Scientist: The target is an RxLR effector protein from Phytophthora parasitica: MQSEAEKGLKYAKFGTGYQTKKTTMDWLGRWAVEERPLEYVAKQLKVLGKTDDELKFLRNYNAIKEYPAILKKVQLERAKHWAKLNQAKTTRS

The starting binder is a nanobody, numbered sequentially along its chain: QVQLVESGGGLVQVGGSLRLSCVVSGSLFSLITVGWYRQAPGKRREMVADITSDGSTNYAGSVKGRFTISRDNAKKTSYLQMNNVKPEDTGVYYCRLENVDSYWGQGTQVTVSS

Structure prediction before any mutation:
């Protein structure tokens, strides 16, 4: 008897169907680079409008749970990049 | 649609206390980091405190030990407890939802009188 893990990893369900954890994390990263708001990602993961109690039991809960930290990391790295760029512009004038 | 309302501002004497509230409507509050910011006259808006969805907190050095941020997910509310207030705490206080579209409230004025 084979489990779903033995038939292939089905970490999340969105887009064209079931997605592996790696593919899911790659998409969260892409959405974060695009600075998509949490509501957009929640819609893609089909959890928009769910109560907090319902959310915990959905397949996509652990995926949506990861997004806030991923987005914050991207935003912080961009702030550092733009600060360095502005500093370089000032020194070259 | 996400809406937020700050309240609890007003006049407070140096050394006194005040509690600000930020009530959020909409879904997914339990996943959202809430930030409190302030803007004093003639200064840029600065971060005061934030609280992540799991309750982790971060404070600006100027308020650490005096202010406490908290949240109540059932009420979709964040609180900023301001203790031992100083004149430099005067300003308009805003809450902001991180991780979502850039939502700012109207702000609530805090004026610290000597």
């Amino acid at each position: 008897m084979q489990s779903e893990a033995e038939k292939g990893l089905k970490y999340a369900k969105f887009g064209t169907g079931y997605q592996t954890k790696k593919t899911t994390m790659d998409w969260l990263g892409r959405w974060a680079v695009e600075e998509r708001p949490l509501e957009y990602v929640a819609k893609q993961l089909k959890v928009l409008g769910k109560t907090d109690d319902e959310l915990k039991f959905l397949r996509n809960y652990n995926a949506i749970k990861e997004y806030p930290a991923i987005l914050k990391k991207v935003q912080l790295e961009r702030a550092k990049h733009w600060a360095k760029l502005n500093q370089a512009k000032t020194t070259r004038s | 649609q996400v809406q937020l309302v700050e309240s609890g501002g007003g006049l407070v004497q140096v050394g006194g206390s005040l509690r600000l509230s930020c009530v959020v409507s909409g879904s997914l509050f339990s996943l959202i980091t809430v930030g409190w910011y302030r803007q004093a006259p003639g200064k840029r808006r600065e971060m005061v405190a934030d609280i992540t969805s799991d309750g982790s907190t971060n404070y600006a050095g100027s308020v650490k030990g005096r202010f406490t941020i908290s949240r109540d997910n059932a009420k979709k509310t964040s609180y900023l407890q301001m203790n031992n207030v100083k004149p430099e705490d005067t300003g308009v206080y805003y809450c902001r939802l991180e991780n979502v579209d850039s939502y700012w409230g109207q702000g609530t004025q805090v004026t610290v009188s000597s």

How does it sit on the target?

Colleague: It has no reliably predicted position. All structures and binding effects here are computed, and none of these binders has been made or measured.

Scientist: I only have budget for mutants that improve binding. Does L28A/S30A, in CDR1, qualify?

Colleague: It doesn't; predicted binding goes down. Both side chains shrink, but neither design docks convincingly, so contacts can't explain the decline.

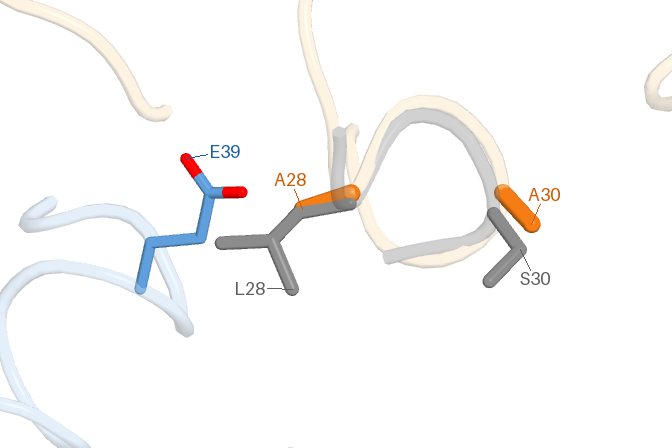
L28A/S30A near target E39, with the old binder laid onto the new pose, old side chains gray, new ones orange and target residues blue. Here and below, any dashes link polar atoms that lie close in one sampled model; the text goes by what most predictions agree on, which may be fewer bonds.

Scientist: Would L28K/L31A/D101Y be a stronger or a weaker candidate?

Colleague: Weaker, the prediction suggests. CDR1 loses two leucines and CDR3 trades an acid for an aromatic ring, still without a dependable interface.

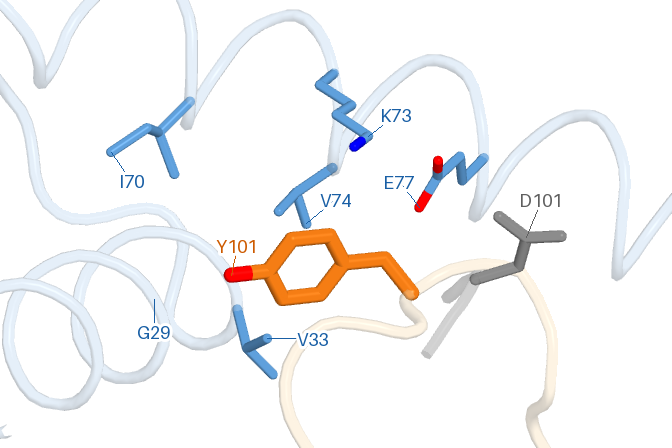
D101Y with target V33, I70, K73 and V74, the old binder overlaid on the new pose.

Scientist: Describe the change in predicted affinity from S27H/S30R/N99W.

Colleague: It falls. Larger side chains in CDR1 and CDR3 leave the placement uncertain, and the starting design remains the parent sequence.

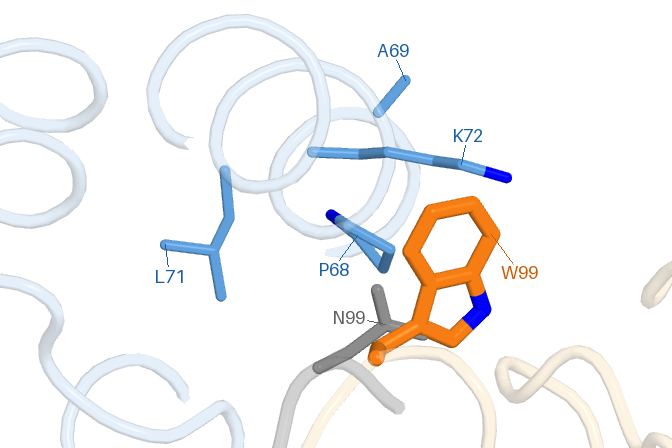
N99W with target P68, A69, L71 and K72.

Scientist: True or false: L28V/V100S strengthens binding.

Colleague: True, predicted binding improves, and this becomes the parent sequence. A defined pose appears, with binder V28 grazing a hydrophobic patch of target L38, A42, V47, L48 and L55. In CDR3, S100 brings a hydroxyl that valine lacks and hydrogen-bonds to target E39. Either substitution, or both, could be responsible.

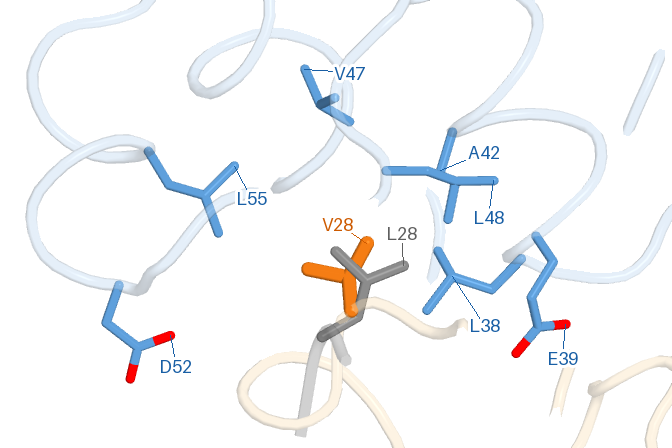
L28V with target L38, A42, V47, L48 and L55.

Scientist: Does N99D compromise recognition of the target?

Colleague: Yes, severely, in the prediction. Binder N99 makes a backbone-to-backbone hydrogen bond with target L38, rests against L71 and hydrogen-bonds to Q75. With aspartate, the pose becomes unreliable. This arrangement may tolerate a neutral amide better than a charged group of similar size.

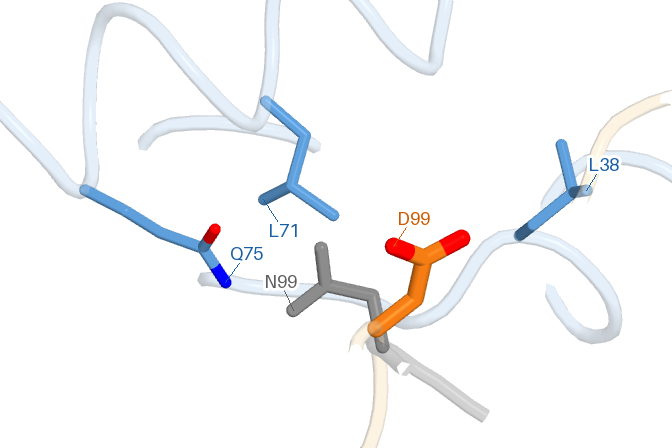
N99D with target L38, L71 and Q75.

Scientist: Does S27I/S30D/N99Y earn a place in my budget?

Colleague: It doesn't; predicted binding drops sharply and no clear pose remains. In the parent sequence, S27 and S30 hydrogen-bond to target E39 and D52, respectively. Isoleucine has no hydroxyl, aspartate could repel D52, and tyrosine might disturb the contacts of binder N99, but these effects can't be separated.

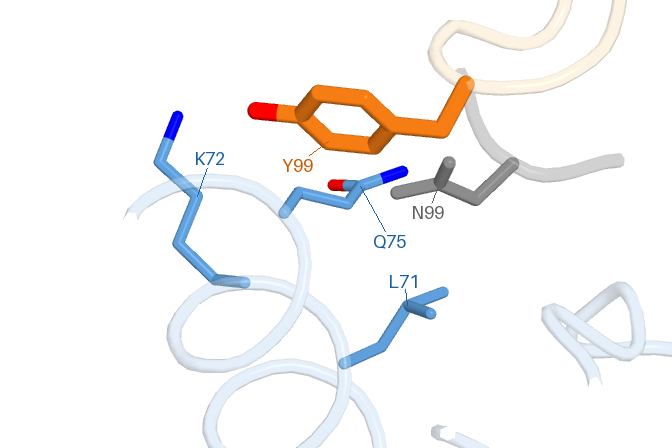
N99Y with target L71, K72 and Q75, the mutant laid onto the earlier pose.

Scientist: Would N99R make a stronger or a weaker candidate?

Colleague: Much stronger, by prediction, so it becomes the parent sequence. Arginine exchanges the asparagine's contacts for a salt bridge with target E39, a charge pairing that plausibly drives the gain. Binder L31 also gains packing against target L38, while binder D101 loses its packing against target P37.

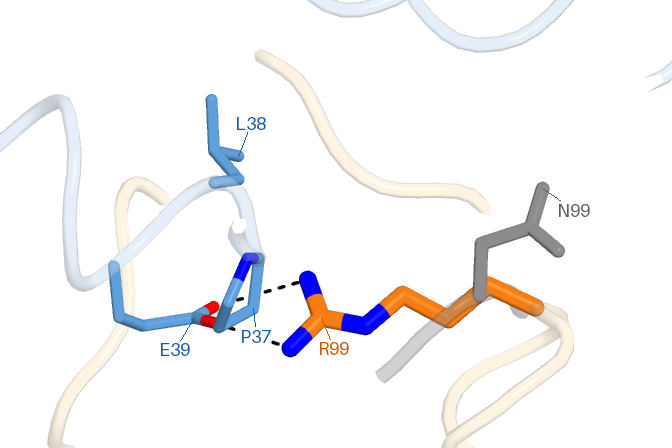
N99R with target P37, L38 and E39, the old binder overlaid on the new pose.

Scientist: What happens to predicted affinity with V28L?

Colleague: It falls steeply. Binder V28 only brushes target L38, A42, L48 and L55, and restoring leucine leaves the docking uncertain. The longer side chain may not fit this particular arrangement, though the contacts don't establish that.

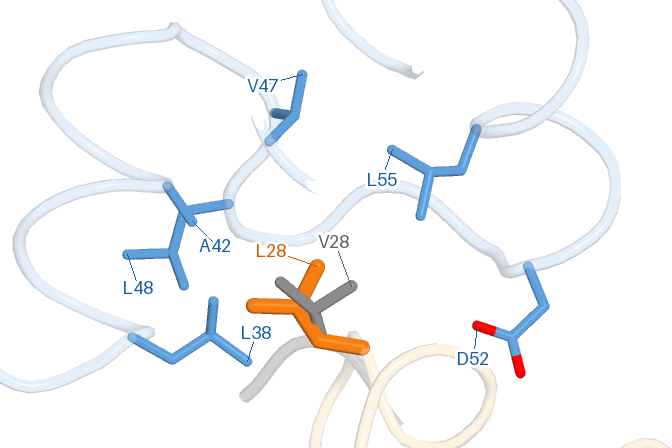
V28L with target L38, A42, L48 and L55.

Scientist: True or false: V28F/R99K/S100P strengthens binding.

Colleague: False; modelled binding gets far weaker, with no settled pose. Phenylalanine adds bulk at the hydrophobic patch, lysine may not reproduce arginine's bridge to target E39, and proline constrains the backbone where serine skims target Q75. Any of them could contribute.

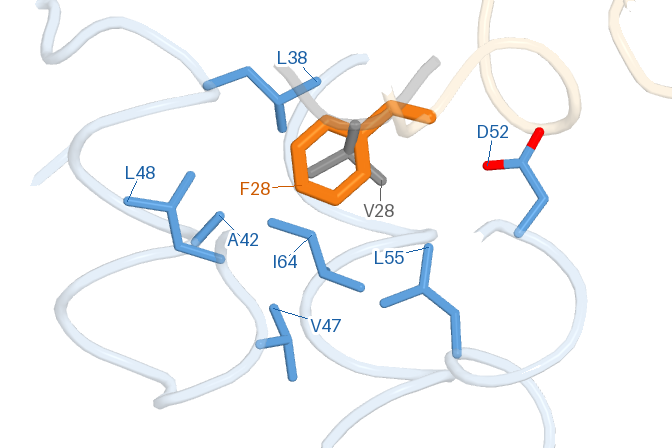
V28F with target L38, A42, L48, L55 and I64.

Scientist: Does L31F/R99P/S100E compromise recognition?

Colleague: Yes, predicted recognition suffers badly, and the placement becomes doubtful. Binder L31 nestles against target L38, I64 and K65, where a ring may fit poorly. CDR3 also loses its salt-bridging arginine and gains an acid.

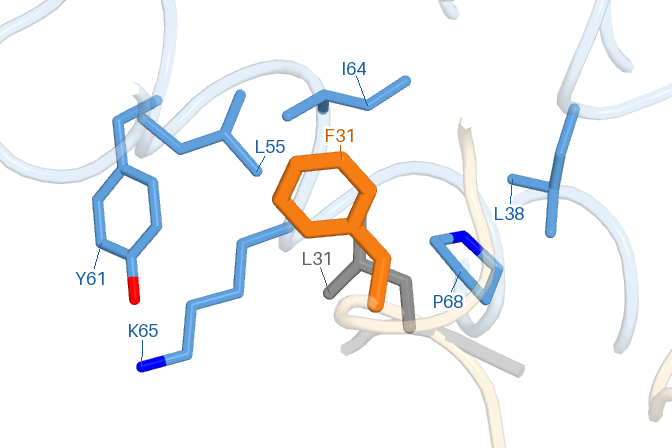
L31F with target L38, L55, Y61, I64, K65 and P68.

Scientist: Does I32Y/R99D qualify for my budget?

Colleague: It doesn't; expected binding goes far down, without a trustworthy pose. Tyrosine enlarges a CDR1 residue that just reaches target L38. Aspartate reverses the charge paired with target E39, possibly turning attraction into repulsion.

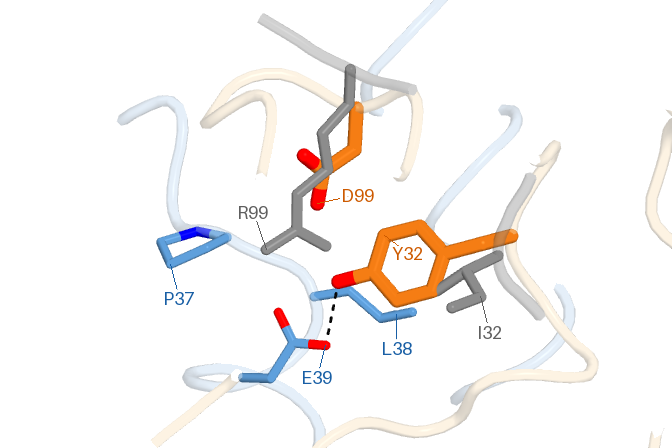
I32Y/R99D with target P37, L38 and E39.

Scientist: Is T52S/R99D a stronger or a weaker candidate?

Colleague: Far weaker, as modelled, and again the docking is unresolved. Binder T52, in CDR2, has no consistent target contact, so losing the bridge to target E39 seems the likelier cause, although it isn't isolated here.

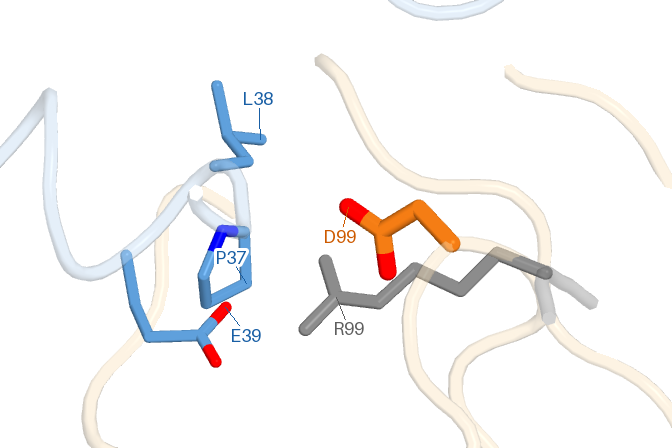
R99D with target P37, L38 and E39.

Scientist: Describe the change in predicted affinity from V28L/I32Y/R99D.

Colleague: It rises, and this becomes the parent sequence. The pose shifts, and binder L28 and Y32 now press against target L38, which their predecessors only graze. Binder D99 gives up the salt bridge, lies against target P37 and L38, and hydrogen-bonds to the L38 backbone.

Elsewhere, binder S30 gains a hydrogen bond to target D52, binder L31 meets target L55, and binder E98 forms a salt bridge with target K72. Binder V2 and S27 lose their hold on target E39.

Scientist: How does that square with the earlier mutants?

Colleague: V28L and I32Y/R99D are each predicted to be very harmful on the same parent sequence, yet together they help. Presumably they support a different fit, centered on target L38 and less reliant on E39.

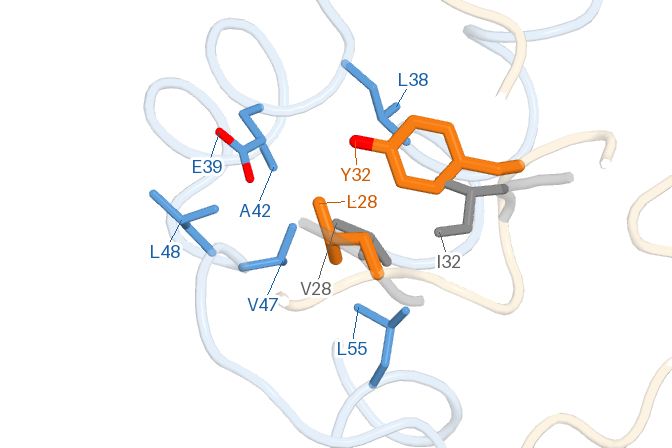
V28L/I32Y with target L38, E39, A42, V47, L48 and L55.

Scientist: True or false: S100Q strengthens binding.

Colleague: False; predicted binding gets weaker. Glutamine keeps the packing against target E35 and L71, and its backbone still bonds to Q75. It adds contact with target P37 but loses serine's hydrogen bond to the E35 backbone, which a short hydroxyl side chain seems better placed to make.

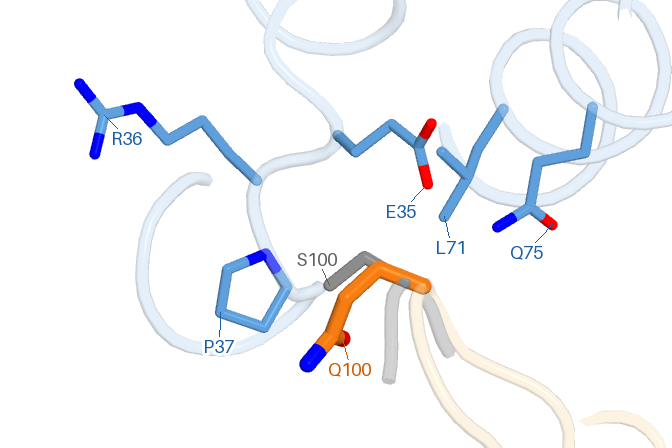
S100Q with target E35, R36, P37, L71 and Q75.

Scientist: Does L28V/S30P compromise recognition?

Colleague: Yes, the predicted loss is large, despite new packing of binder V2 against target E39. Valine still meets target L38, but proline loses serine's hydrogen bond to target D52 and only skims D52 and Y61. That lost bond, a stiffer loop or the smaller valine could each matter.

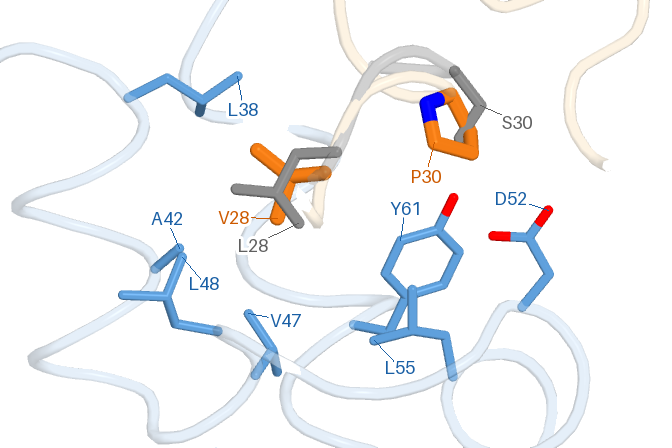
L28V/S30P with target L38, D52, L55 and Y61.

Scientist: Is Y103G, in CDR3, worth my budget?

Colleague: It isn't; computed binding plunges and the pose becomes uncertain. Binder Y103 has no persistent target contact, so the interface doesn't explain this. The tyrosine may support the loop's shape, which flexible glycine could loosen.

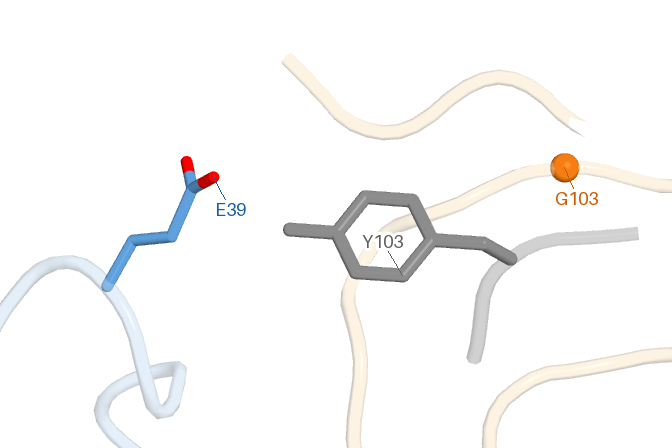
Y103G with target E39, the mutant laid onto the earlier pose.

Scientist: Would L28M/S30R/Y32R be stronger or weaker?

Colleague: Much weaker, according to the prediction. Binder M28 and R32 keep contact with target L38, and M28 adds A42. Binder R30 forms a salt bridge with target D52 and a hydrogen bond to Y61, but approaches the positive K56. Packing is also lost between binder L31 and target L55, and between binder S100 and target L71. Repulsion and poorer fit may outweigh the new bonds.

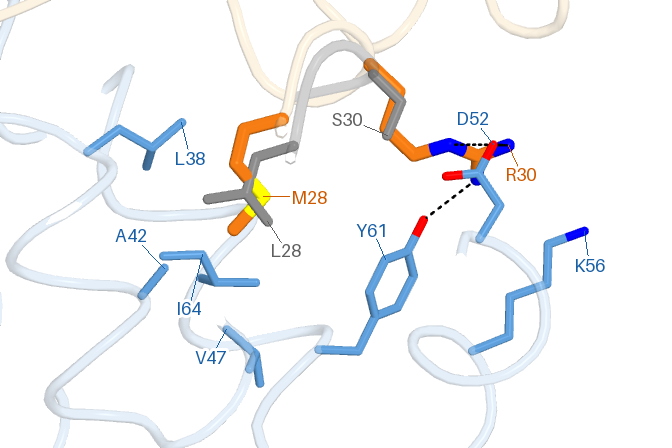
L28M/S30R with target L38, A42, D52, K56 and Y61.

Scientist: How does predicted affinity change with S27V?

Colleague: It falls a long way. Binder S27 lightly touches target E39, L48 and G49, while valine keeps no regular contact. Such faint contacts hardly explain the size of the loss; the branched side chain might alter the shape of CDR1.

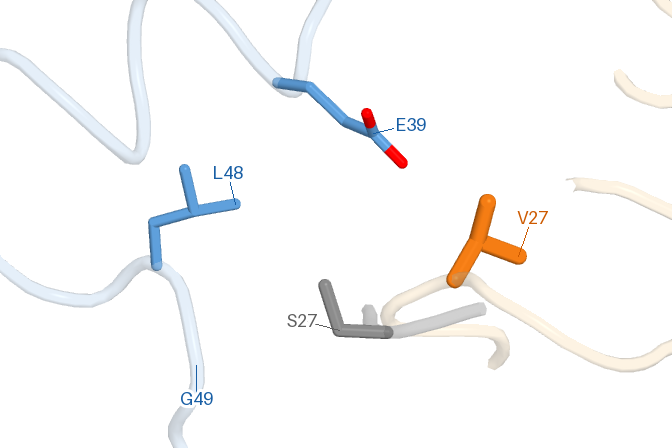
S27V with target E39, L48 and G49.

Scientist: Which design comes out best overall?

Colleague: The V28L/I32Y/R99D mutant, which has a confidently modelled interface and is predicted to bind far better than the starting design. Position 28 is back to leucine, so the net substitutions are I32Y/N99D/V100S.

Its sequence is: QVQLVESGGGLVQVGGSLRLSCVVSGSLFSLYTVGWYRQAPGKRREMVADITSDGSTNYAGSVKGRFTISRDNAKKTSYLQMNNVKPEDTGVYYCRLEDSDSYWGQGTQVTVSS

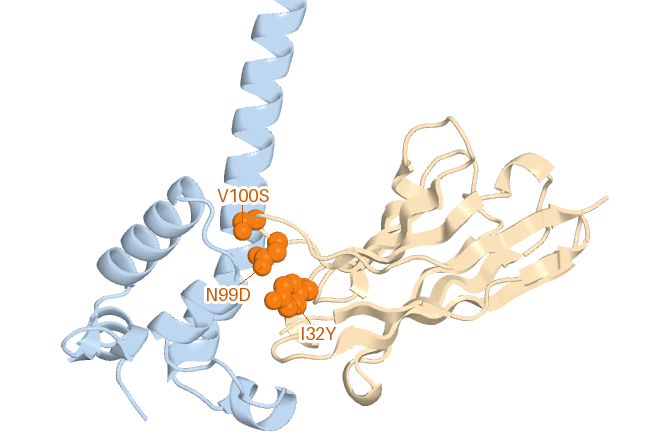
The whole final complex, with the target pale blue, the binder pale orange and side chains that differ from the start as orange spheres.

Scientist: So what does this target want from a binder?

Colleague: The predictions favor a hydrophobic CDR1 cluster around target L38, with leucines at binder positions 28 and 31 and tyrosine at 32. Binder L31 also reaches target L55, I64 and K65. Polar contacts surround that cluster: serine at binder 30 for target D52, glutamate at 98 for target K72, aspartate at 99 for the target L38 backbone, and serine at 100 for the target E35 backbone and Q75.

They also favor keeping binder S27 and Y103, despite little direct contact. They disfavor glutamine at 100 and every mutant that replaces S30, though that serine is never changed alone. Positions 28, 32 and 99 are best chosen together: arginine at 99 is favored alongside V28 and I32, whereas aspartate is favored only in the mutant that also has both L28 and Y32.